# Substitutions at an antibody interface with archaeal ribosomal protein L14e

The antibody Fv studied here covers a mixed surface of strands and loops on the archaeal 50S ribosomal protein L14e. Its heavy variable domain (VH) lies over a basic loop and the hydrophobic strand residues beside it, while its light variable domain (VL) meets a neighboring patch around a leucine and an asparagine.

Target sequence: MIIMEIGRVCIKTKGREAGQKVVVLSDVKSGKVLVDGEKVKRKECNVLHLFPLKDKVSVGKDAKHEEVVKVLKG

Starting design: VH: QVQLVQSGAEVKKPGASVKVSCKASGYTFTDESINWVRQATGQGLEWMGWIFPELGLTGYAQKFQGRVTMTRNTSISTAYMELSSLRSEDTAVYYCARDNEELDVYVFAYWGQGTTVTVSS VL: QSVLTQPPSVSAAPGQKVTISCSGSSSSTDFDDVSWYQQLPGTAPKLLIYDDSKRPSGIPDRFSGSKSGTSATLGITGLQTGDEADYYCGTEDYSTNAYHVFGGGTKLTVL

A model of the two together, with the target as the first chain:
């Protein structure tokens, strides 16, 4: 039902950034996706370290960090 | 230093429930997931699920969906695993385990001492 | 059964070398970031190897890990009687959303 896809809002569940919201910016490849968030710099992240929320935001795969932050606030 | 201390051994009858605790120290409890792994006598390790304590988020292995509930009390840095509708094949040692936080890989660097649960009539 | 296949047992004499294999399915197991755990009798498992070949602090270099394709190998040299234990490989299985899966385990006997 909830799919790991571009625009999916997730909570990181591992590491120093645990508890922070991120947005998925790529398809899953080799168990990883590209994520970005207000307090999380853009990076590849293991999908098993993400908890997907029902929320999905409108972003393109090439969205800049500022666009990601804007949609997470809005 | 990271330490996970589990509750003591339990003996249960089929159909009952068991709740095992895992008290964490030596790190910020809310920052890392706690995982539960069990091992029946003479058998291998079996991952059951995880809980992320800050938000109470959980993920369960398909085998345990509907029978397991993982919770926590952040004020005492303690995670819990409750398994219901117990059967004899649930007889096992139950471990809590924590990931190494600096890695982008999911491995269990820290383990509790284990809690033996025996299910017998 | 485990999606990770290990031989059920291996044996070697003290001072010798042994390897323990771990094979994943080429079609269903992502088999990335392989870890190895040692479980001495009556104790919790202990992390020996992570990220295919890295050793945590405190693990001697006579334990080594390697991976090629969907096969991983734990190597142990200079065998000691204290190495007699069960050994498990582990990895993540994204195809089933399993945050961790373990191999069936290999019992090492030192004779």
């Amino acid at each position: 039902m909830i799919i790991m896809e571009i625009g999916r809002v997730c909570i990181k569940t591992k590491g120093r950034e645990a508890g922070q919201k991120v947005v998925v910016l790529s398809d899953v490849k080799s168990g990883k996706v590209l994520v970005d968030g207000e307090k999380v710099k853009r990076k590849e992240c293991n999908v098993l370290h993400l908890f997907p929320l029902k929320d999905k935001v409108s972003v393109g795969k090439d969205a800049k960090h500022e666009e990601v932050v804007k949609v997470l606030k809005g | 230093q990271v330490q996970l201390v589990q509750s003591g051994a339990e003996v249960k009858k089929p159909g009952a429930s068991v709740k095992v605790s895992c008290k964490a120290s030596g790190y910020t409890f809310t920052d890392e997931s706690i995982n539960w792994v069990r091992q029946a006598t003479g058998q291998g390790l079996e991952w059951m699920g995880w809980i992320f304590p800050e938000l109470g988020l959980t993920g369960y292995a398909q085998k345990f969906q509907g029978r397991v509930t993982m919770t926590r009390n952040t004020s005492i840095s303690t995670a819990y695993m409750e398994l219901s509708s117990l059967r004899s094949e649930d007889t096992a040692v139950y471990y809590c385990a924590r990931d190494n936080e600096e890695l982008d890989v999911y491995v269990f660097a820290y383990w509790g001492q284990g809690t033996t649960v025996t299910v017998s009539s | 059964q485990s999606v990770l296949t290990q031989p059920p047992s291996v044996s070697a004499a003290p001072g010798q070398k042994v390897t323990i294999s771990c094979s994943g399915s080429s079609s269903s197991t992502d088999f990335d970031d392989v870890s190895w755990y040692q479980q001495l009798p009556g104790t919790a498992p202990k992390l020996l190897i992570y990220d295919d070949s890295k050793r945590p602090s405190g693990i001697p270099d006579r334990f080594s890990g390697s991976k090629s394709g969907t096969s991983a190998t734990l190597g142990i040299t200079g065998l000691q009687t204290g190495d007699e234990a069960d050994y498990y490989c582990g990895t993540e299985d994204y195809s089933t959303n399993a945050y961790h899966v373990f191999g069936g385990g290999t019992k090492l006997t030192v004779l």

Numbering is sequential along each chain and follows no antibody convention. Binder residues carry a VH or VL prefix, and all others belong to the target. Every structure and outcome comes from computational prediction, with nothing measured in an assay.

In the starting model, VH W50, VH F52, VH L55 and VH L57 together cover target I11, T13, A18, G19 and F51. CDR-H3 holds target K14 through a salt bridge, a backbone hydrogen bond and aromatic packing, and CDR-L3 gathers around target N46 and L48. Each design is made from, and compared with, the current lead, which is initially the starting design.

## 1. VH V105→I

VH V105→I leaves predicted binding about the same and is not retained. Both residues hydrogen-bond to target K14 through the backbone, an interaction that has no obvious use for an extra side-chain carbon.

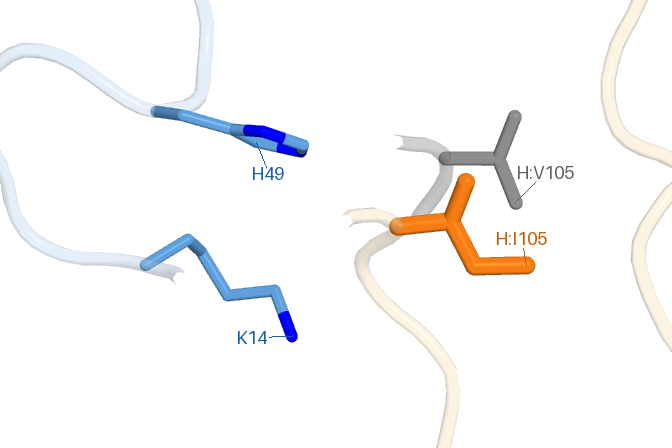
VH V105→I, with the old side chain in gray, the new one in orange, and target K14 and H49 in blue. Only one of the repeated predictions is pictured each time, with dashes for its possible hydrogen bonds; the text goes by what most predictions agree on, which may be fewer bonds.

## 2. VH L103→K

VH L103→K gives a better predicted binder, which becomes the current lead. The leucine only grazes target K14, whereas the lysine forms a backbone hydrogen bond to it. Elsewhere, VH W50 loses its packing against target F51. Since the new bond uses the main chain, the benefit may come from how the loop sits more than from the added charge.

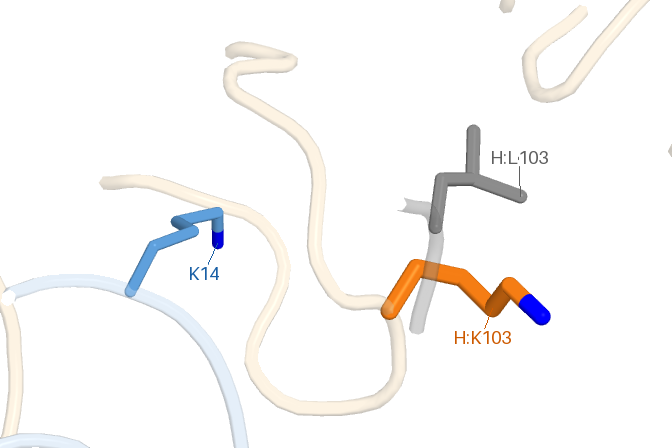
VH L103→K beside target K14.

## 3. VH L55→Y

VH L55→Y is computed to be unfavorable and is dropped. The leucine rests against target I11, a natural pairing of aliphatic side chains. The tyrosine variant cannot be placed reliably, so its contacts offer no explanation.

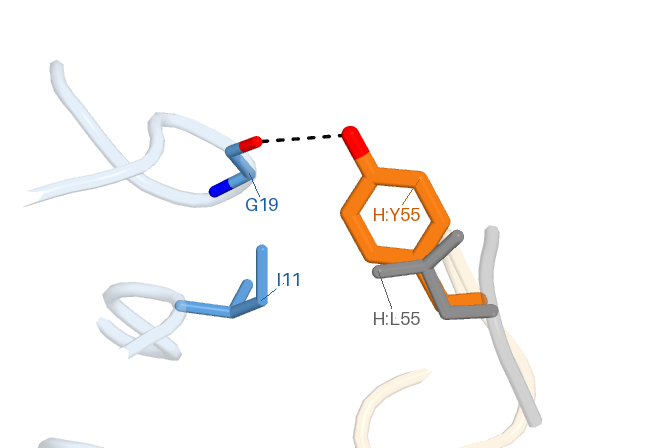
VH L55→Y with target I11 and G19.

## 4. VH V105→A + VL D30→G + VL D52→N

The combination VH V105→A + VL D30→G + VL D52→N is computed to be favorable, and all three are carried forward. VH A105 keeps the backbone hydrogen bond to target K14. VL G30 gives up a marginal contact with target N46, and VL position 52 has no stable partner before or after.

The design also loses the packing of VH L55 on target I11 and of VH D99 on K14, along with the VH K103 hydrogen bond. The contacts therefore do not explain the gain, and no single substitution can be credited.

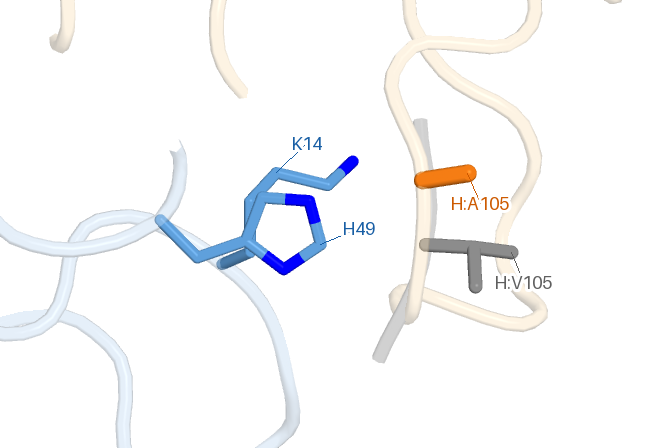
VH V105→A with target K14 and H49.

## 5. VH F52→W

With VH F52→W, the design is a poorer predicted binder, so phenylalanine stays. Tryptophan preserves the packing on target A18 and G19 and extends to I11 and T13, but VH L57 loses its own contact with I11. The larger ring may gain its reach by displacing a useful neighbor.

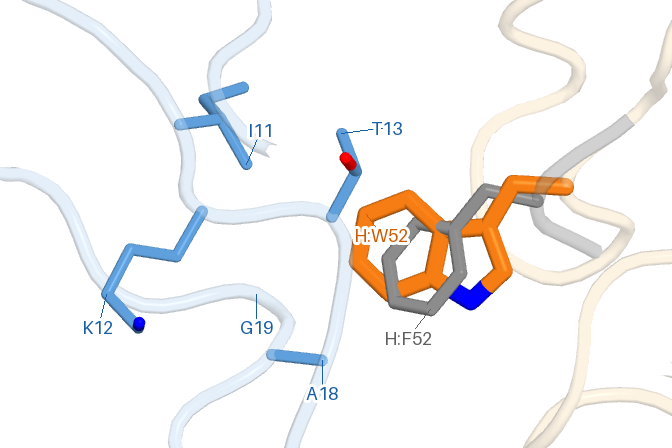
VH F52→W among target I11, T13, A18 and G19.

## 6. VL D32→N

VL D32→N yields a better predicted binder and enters the current lead. The aspartate has no persistent target contact, while the asparagine hydrogen-bonds to target N46. Next door, VL F31 gains packing on target K32, although VH W50 loses its packing on T13 and VH Y106 on H49. A neutral amide can donate as well as accept hydrogen bonds, which plausibly helps CDR-L1 settle against this patch.

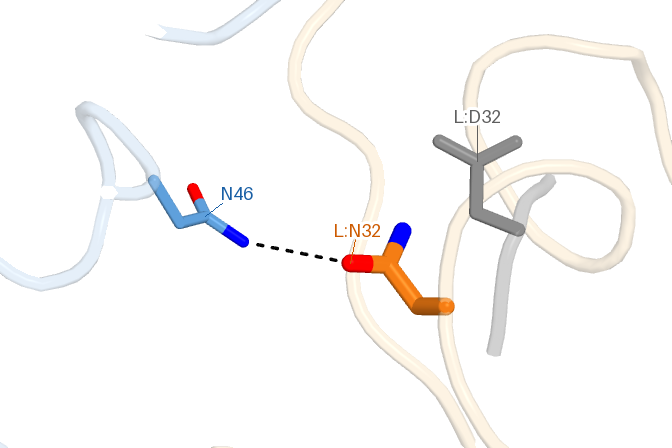
VL D32→N beside target N46.

## 7. VH E101→K + VH Y106→F

Together, VH E101→K + VH Y106→F are computed to be favorable, and both are kept. Their own contacts persist: a main-chain hydrogen bond from VH position 101 to the backbone of target G15, and a ring against target K14.

The differences lie elsewhere. VH W50 regains target T13 and the VH D104 backbone bonds to target H49, while the hydrogen bonds from VL N32 to N46 and from VL E92 to H49 disappear. This suggests a small resettling of the interface, for which either substitution could be responsible.

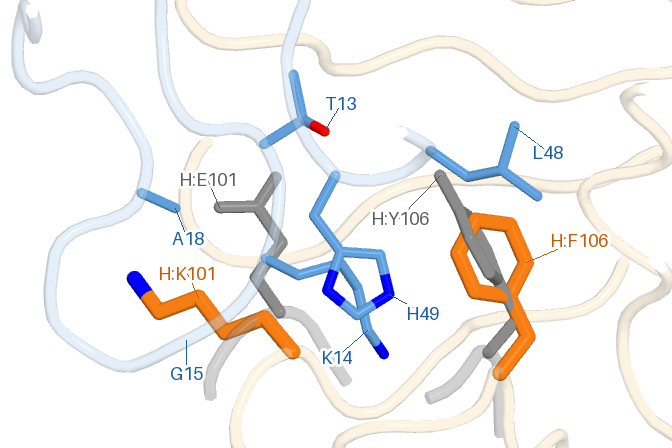
VH E101→K + VH Y106→F with target T13, K14, G15 and H49.

## 8. VL N32→D + VL Y94→F + VL A98→S

VL N32→D + VL Y94→F + VL A98→S makes a far poorer predicted binder and is rejected. VL F94 retains target L48 but loses the tyrosine's packing on S30 and G31, and VL position 98 still only skims L48. With aspartate back at VL position 32, VL F31 no longer packs against target K32. That mirrors design 6 and makes the reversion a likely contributor.

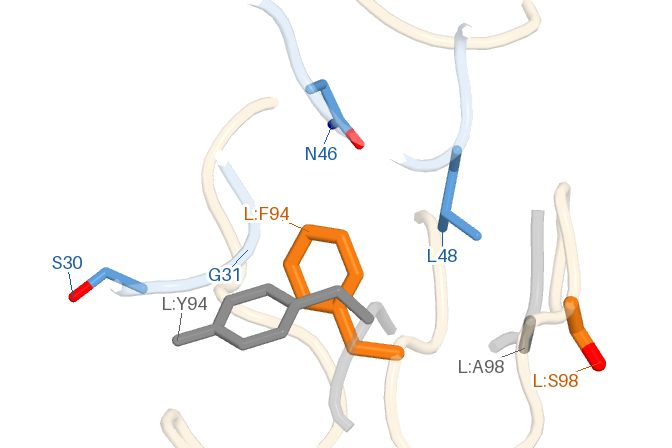
VL Y94→F + VL A98→S with target S30, G31, N46 and L48.

## 9. VL T29→I

VL T29→I is computed to be roughly neutral, and the current lead stands. Neither side chain makes lasting contact with the target, so the added hydrophobic surface apparently has nothing to engage.

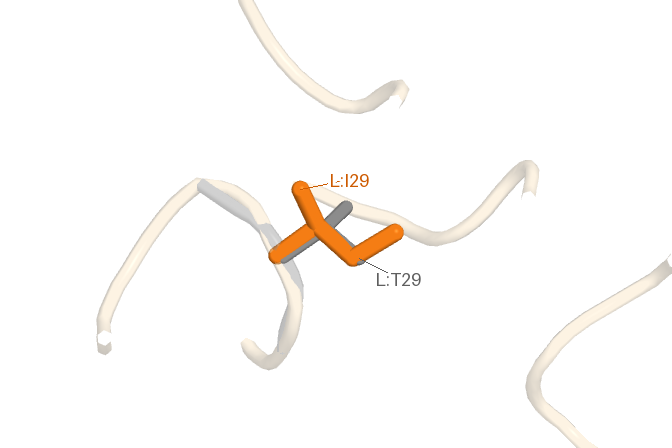
VL T29→I, with no target residue near enough to draw.

## 10. VH L55→Y + VL F31→K + VL S95→N

A much poorer predicted binder results from VH L55→Y + VL F31→K + VL S95→N, and none is kept. VH Y55 now lies against target I11 and G19 and hydrogen-bonds to the G19 backbone, while VL position 95 remains unengaged. The conspicuous loss is at VL F31, whose ring spans target G31, K32 and N46; lysine merely brushes S30. That loss is a plausible cause, although the VH tyrosine is also unfavorable alone in design 3.

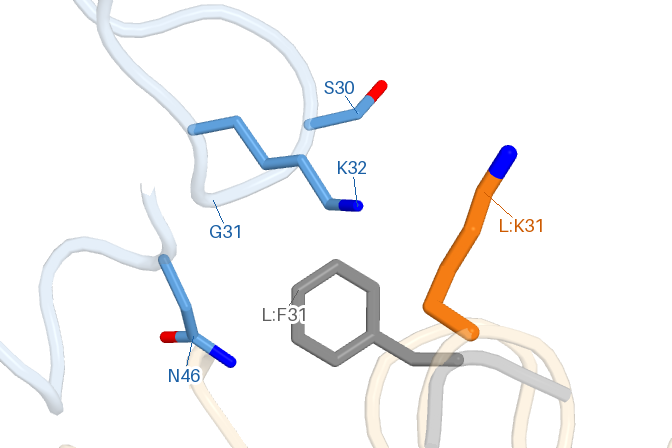
VL F31→K with target S30, G31, K32 and N46.

## 11. VH S33→V + VL D93→E + VL T96→I

VH S33→V + VL D93→E + VL T96→I is computed to be strongly unfavorable and is discarded. VH V33 just reaches target T13, VL E93 grazes L48 as the aspartate does, and VL I96 finds no stable partner. VH E102 loses its packing on target R16, while VL F31 gains S30 and VL E92 bonds to H49. These modest shifts do not account well for so large a decline.

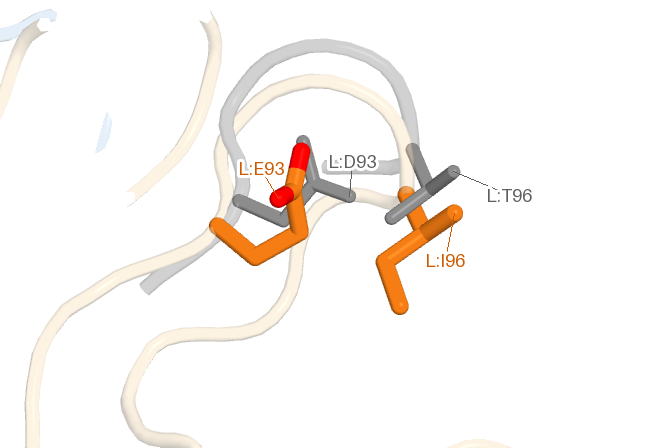
VL D93→E + VL T96→I, with no target residue within drawing range.

## 12. VL F31→K

On its own, VL F31→K gives a far poorer predicted binder, and the current lead is unchanged. Packing across target G31, K32 and N46 again gives way to a glancing contact with S30. New hydrogen bonds from VL N32 to N46 and from VL E92 to H49 fail to compensate.

This substitution alone is thus enough for a decline like that of design 10. A flat ring can lie over a glycine backbone and the aliphatic stem of a lysine, whereas a flexible, positive side chain probably fits less well and may be repelled by target K32.

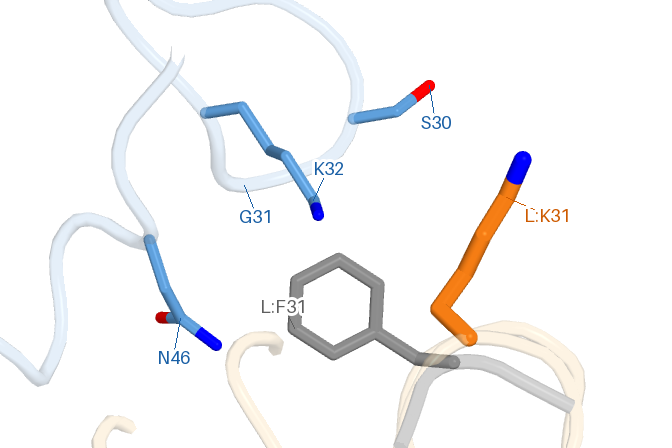
VL F31→K beside target S30, G31, K32 and N46.

## 13. VH K101→E + VL F31→I + VL Y94→L

VH K101→E + VL F31→I + VL Y94→L is computed to be highly unfavorable and is not adopted. VH E101 loses the backbone bond to target G15, VL I31 only grazes S30, and VL L94 holds L48 without S30 or G31. Both VL replacements are hydrophobic, which suggests that ring shape and reach matter here, though the three effects cannot be separated.

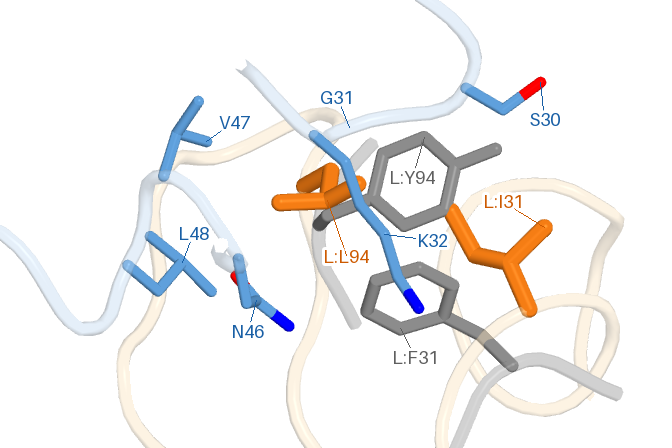
VL F31→I + VL Y94→L with target S30, G31, K32, N46 and L48.

## 14. VH E32→L + VL D93→E

The design carrying VH E32→L + VL D93→E is a poorer predicted binder and is set aside. The new side chains make only faint contact, with target G15 and L48 respectively, yet CDR-H3 changes partners. VH N100 and VH K103 lose their backbone bonds to target K14, and the VH K101 bond moves from G15 to R16. VH D99 gains packing on K14 and VH D104 a salt bridge to target K12, but the earlier backbone network appears to be worth more.

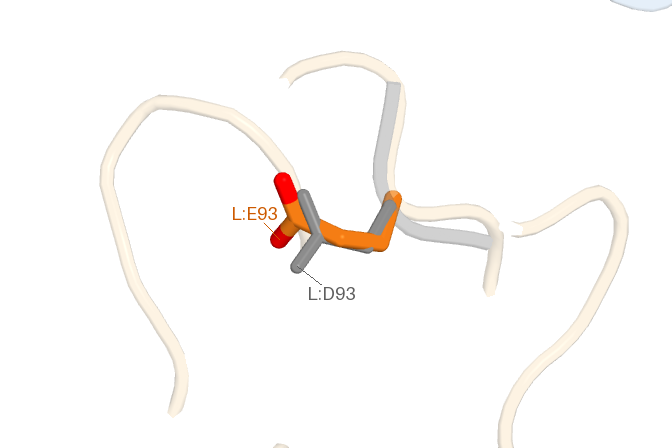
VL D93→E, with no target residue close enough to show.

## 15. VH D99→N + VH F106→S + VL N32→D

VH D99→N + VH F106→S + VL N32→D produces a much poorer predicted binder and is rejected. VH N99 still touches target K14 but cannot form the salt bridge, and the small VH S106 scarcely reaches it. VH K101 also loses its bond to target G15, VH E102 its packing on R16, and VL F31 its packing on G31. Depriving K14 of both countercharge and aromatic cover is probably costly, although the VL reversion may share the blame.

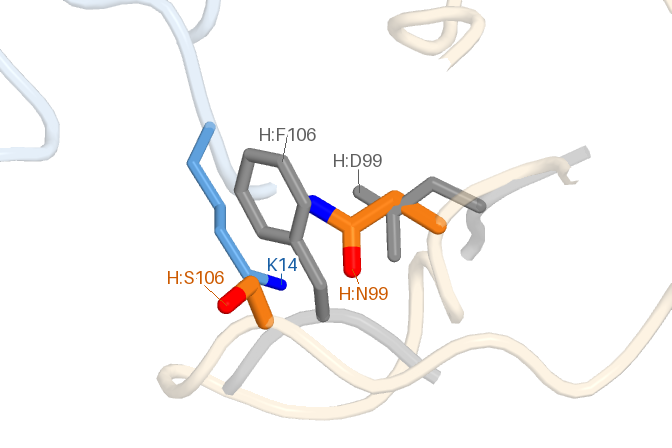
VH D99→N + VH F106→S around target K14.

## 16. VH K101→E + VL T29→I + VL Y94→D

VH K101→E + VL T29→I + VL Y94→D is computed to be very unfavorable, so the current lead remains. The model finds no dependable arrangement from which to read new contacts. Since VL T29→I is neutral alone, suspicion falls on the two acids, one of which replaces a ring lying over target S30, G31 and L48.

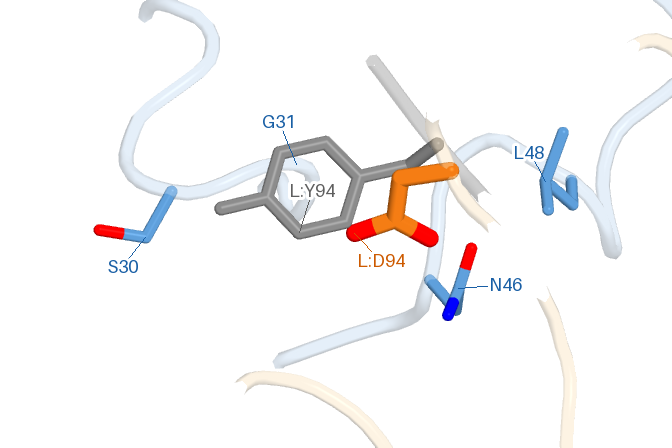
VL Y94→D with target S30, G31, N46 and L48.

## 17. VH E102→W + VH K103→W + VL F31→Q

With VH E102→W + VH K103→W + VL F31→Q, the design is a far poorer predicted binder and is dropped. The tryptophans preserve, respectively, the packing on target R16 and the backbone bond to K14. VL Q31 gives up target G31, K32 and N46 for a slight touch on S30, and gains elsewhere at N46 and H49 do not rescue it. The resemblance to design 12 points to the missing phenylalanine, without clearing the tryptophans.

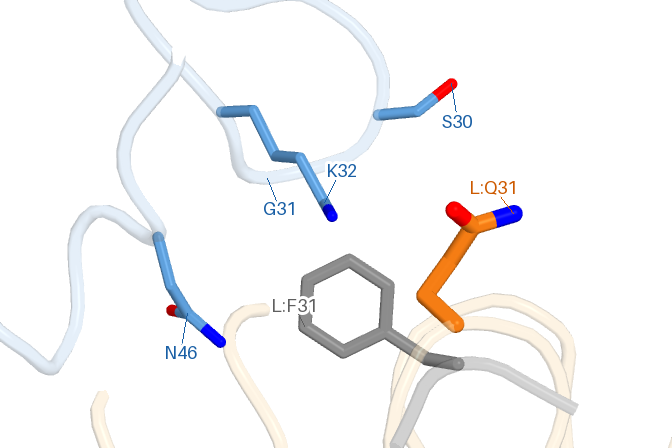
VL F31→Q with target S30, G31, K32 and N46.

## 18. VL F31→Y + VL Y94→F + VL N97→I

VL F31→Y + VL Y94→F + VL N97→I is computed to be strongly unfavorable and is not retained. Here VL F94 maintains the packing on target S30, G31 and L48, and VL position 97 stays at the fringe of L48. VL Y31, however, lies on S30 in place of G31, K32 and N46. Even an added hydroxyl may unseat this ring, although no design tests it alone.

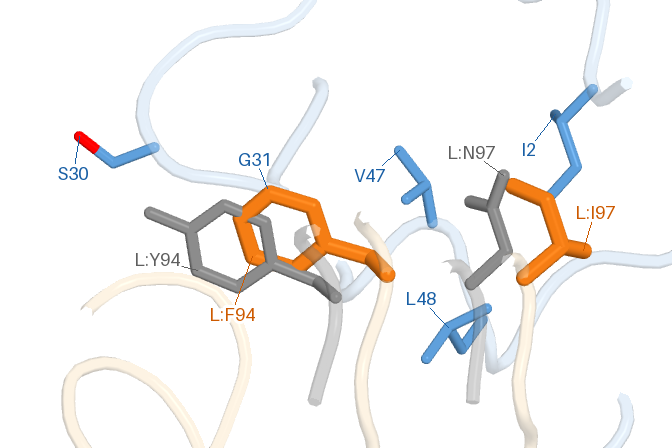
VL Y94→F + VL N97→I with target S30, G31, V47 and L48.

## What the predictions favor

Design 7 is the best overall, a far better predicted binder than the start, with a confidently modelled interface. It carries VH E101→K + VH L103→K + VH V105→A + VH Y106→F + VL D30→G + VL D32→N + VL D52→N.

Final design: VH: QVQLVQSGAEVKKPGASVKVSCKASGYTFTDESINWVRQATGQGLEWMGWIFPELGLTGYAQKFQGRVTMTRNTSISTAYMELSSLRSEDTAVYYCARDNKEKDAFVFAYWGQGTTVTVSS VL: QSVLTQPPSVSAAPGQKVTISCSGSSSSTGFNDVSWYQQLPGTAPKLLIYDNSKRPSGIPDRFSGSKSGTSATLGITGLQTGDEADYYCGTEDYSTNAYHVFGGGTKLTVL

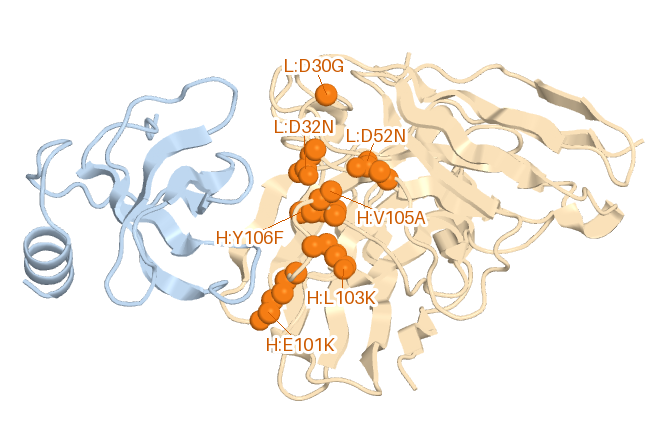
The final complex, with the target in pale blue, the binder in pale orange and side chains that differ from the start as orange spheres.

Around target K14 and G15, the predictions favor an acid at VH position 99, an aromatic ring at VH position 106, and a CDR-H3 backbone placed to form hydrogen bonds. Side-chain size seems less important at VH position 105, where alanine, valine and isoleucine all keep the bond. On the adjacent surface, VH W50, VH F52 and VH L57 supply hydrophobic packing, and enlargement to tryptophan at VH position 52 or tyrosine at VH position 55 is disfavored.

Across target G31, K32, N46 and L48, the predictions favor phenylalanine at VL position 31 and neutral asparagine over aspartate beside it. VL Y94 and VL Y99 provide aromatic cover for L48, and VL E92 hydrogen-bonds to N46. Every design that replaces VL F31 or VL Y94 is a far poorer predicted binder, although only VL F31→K is tested alone. The trade to avoid is giving up this ring packing or the backbone network around target K14 for extra polar contacts elsewhere.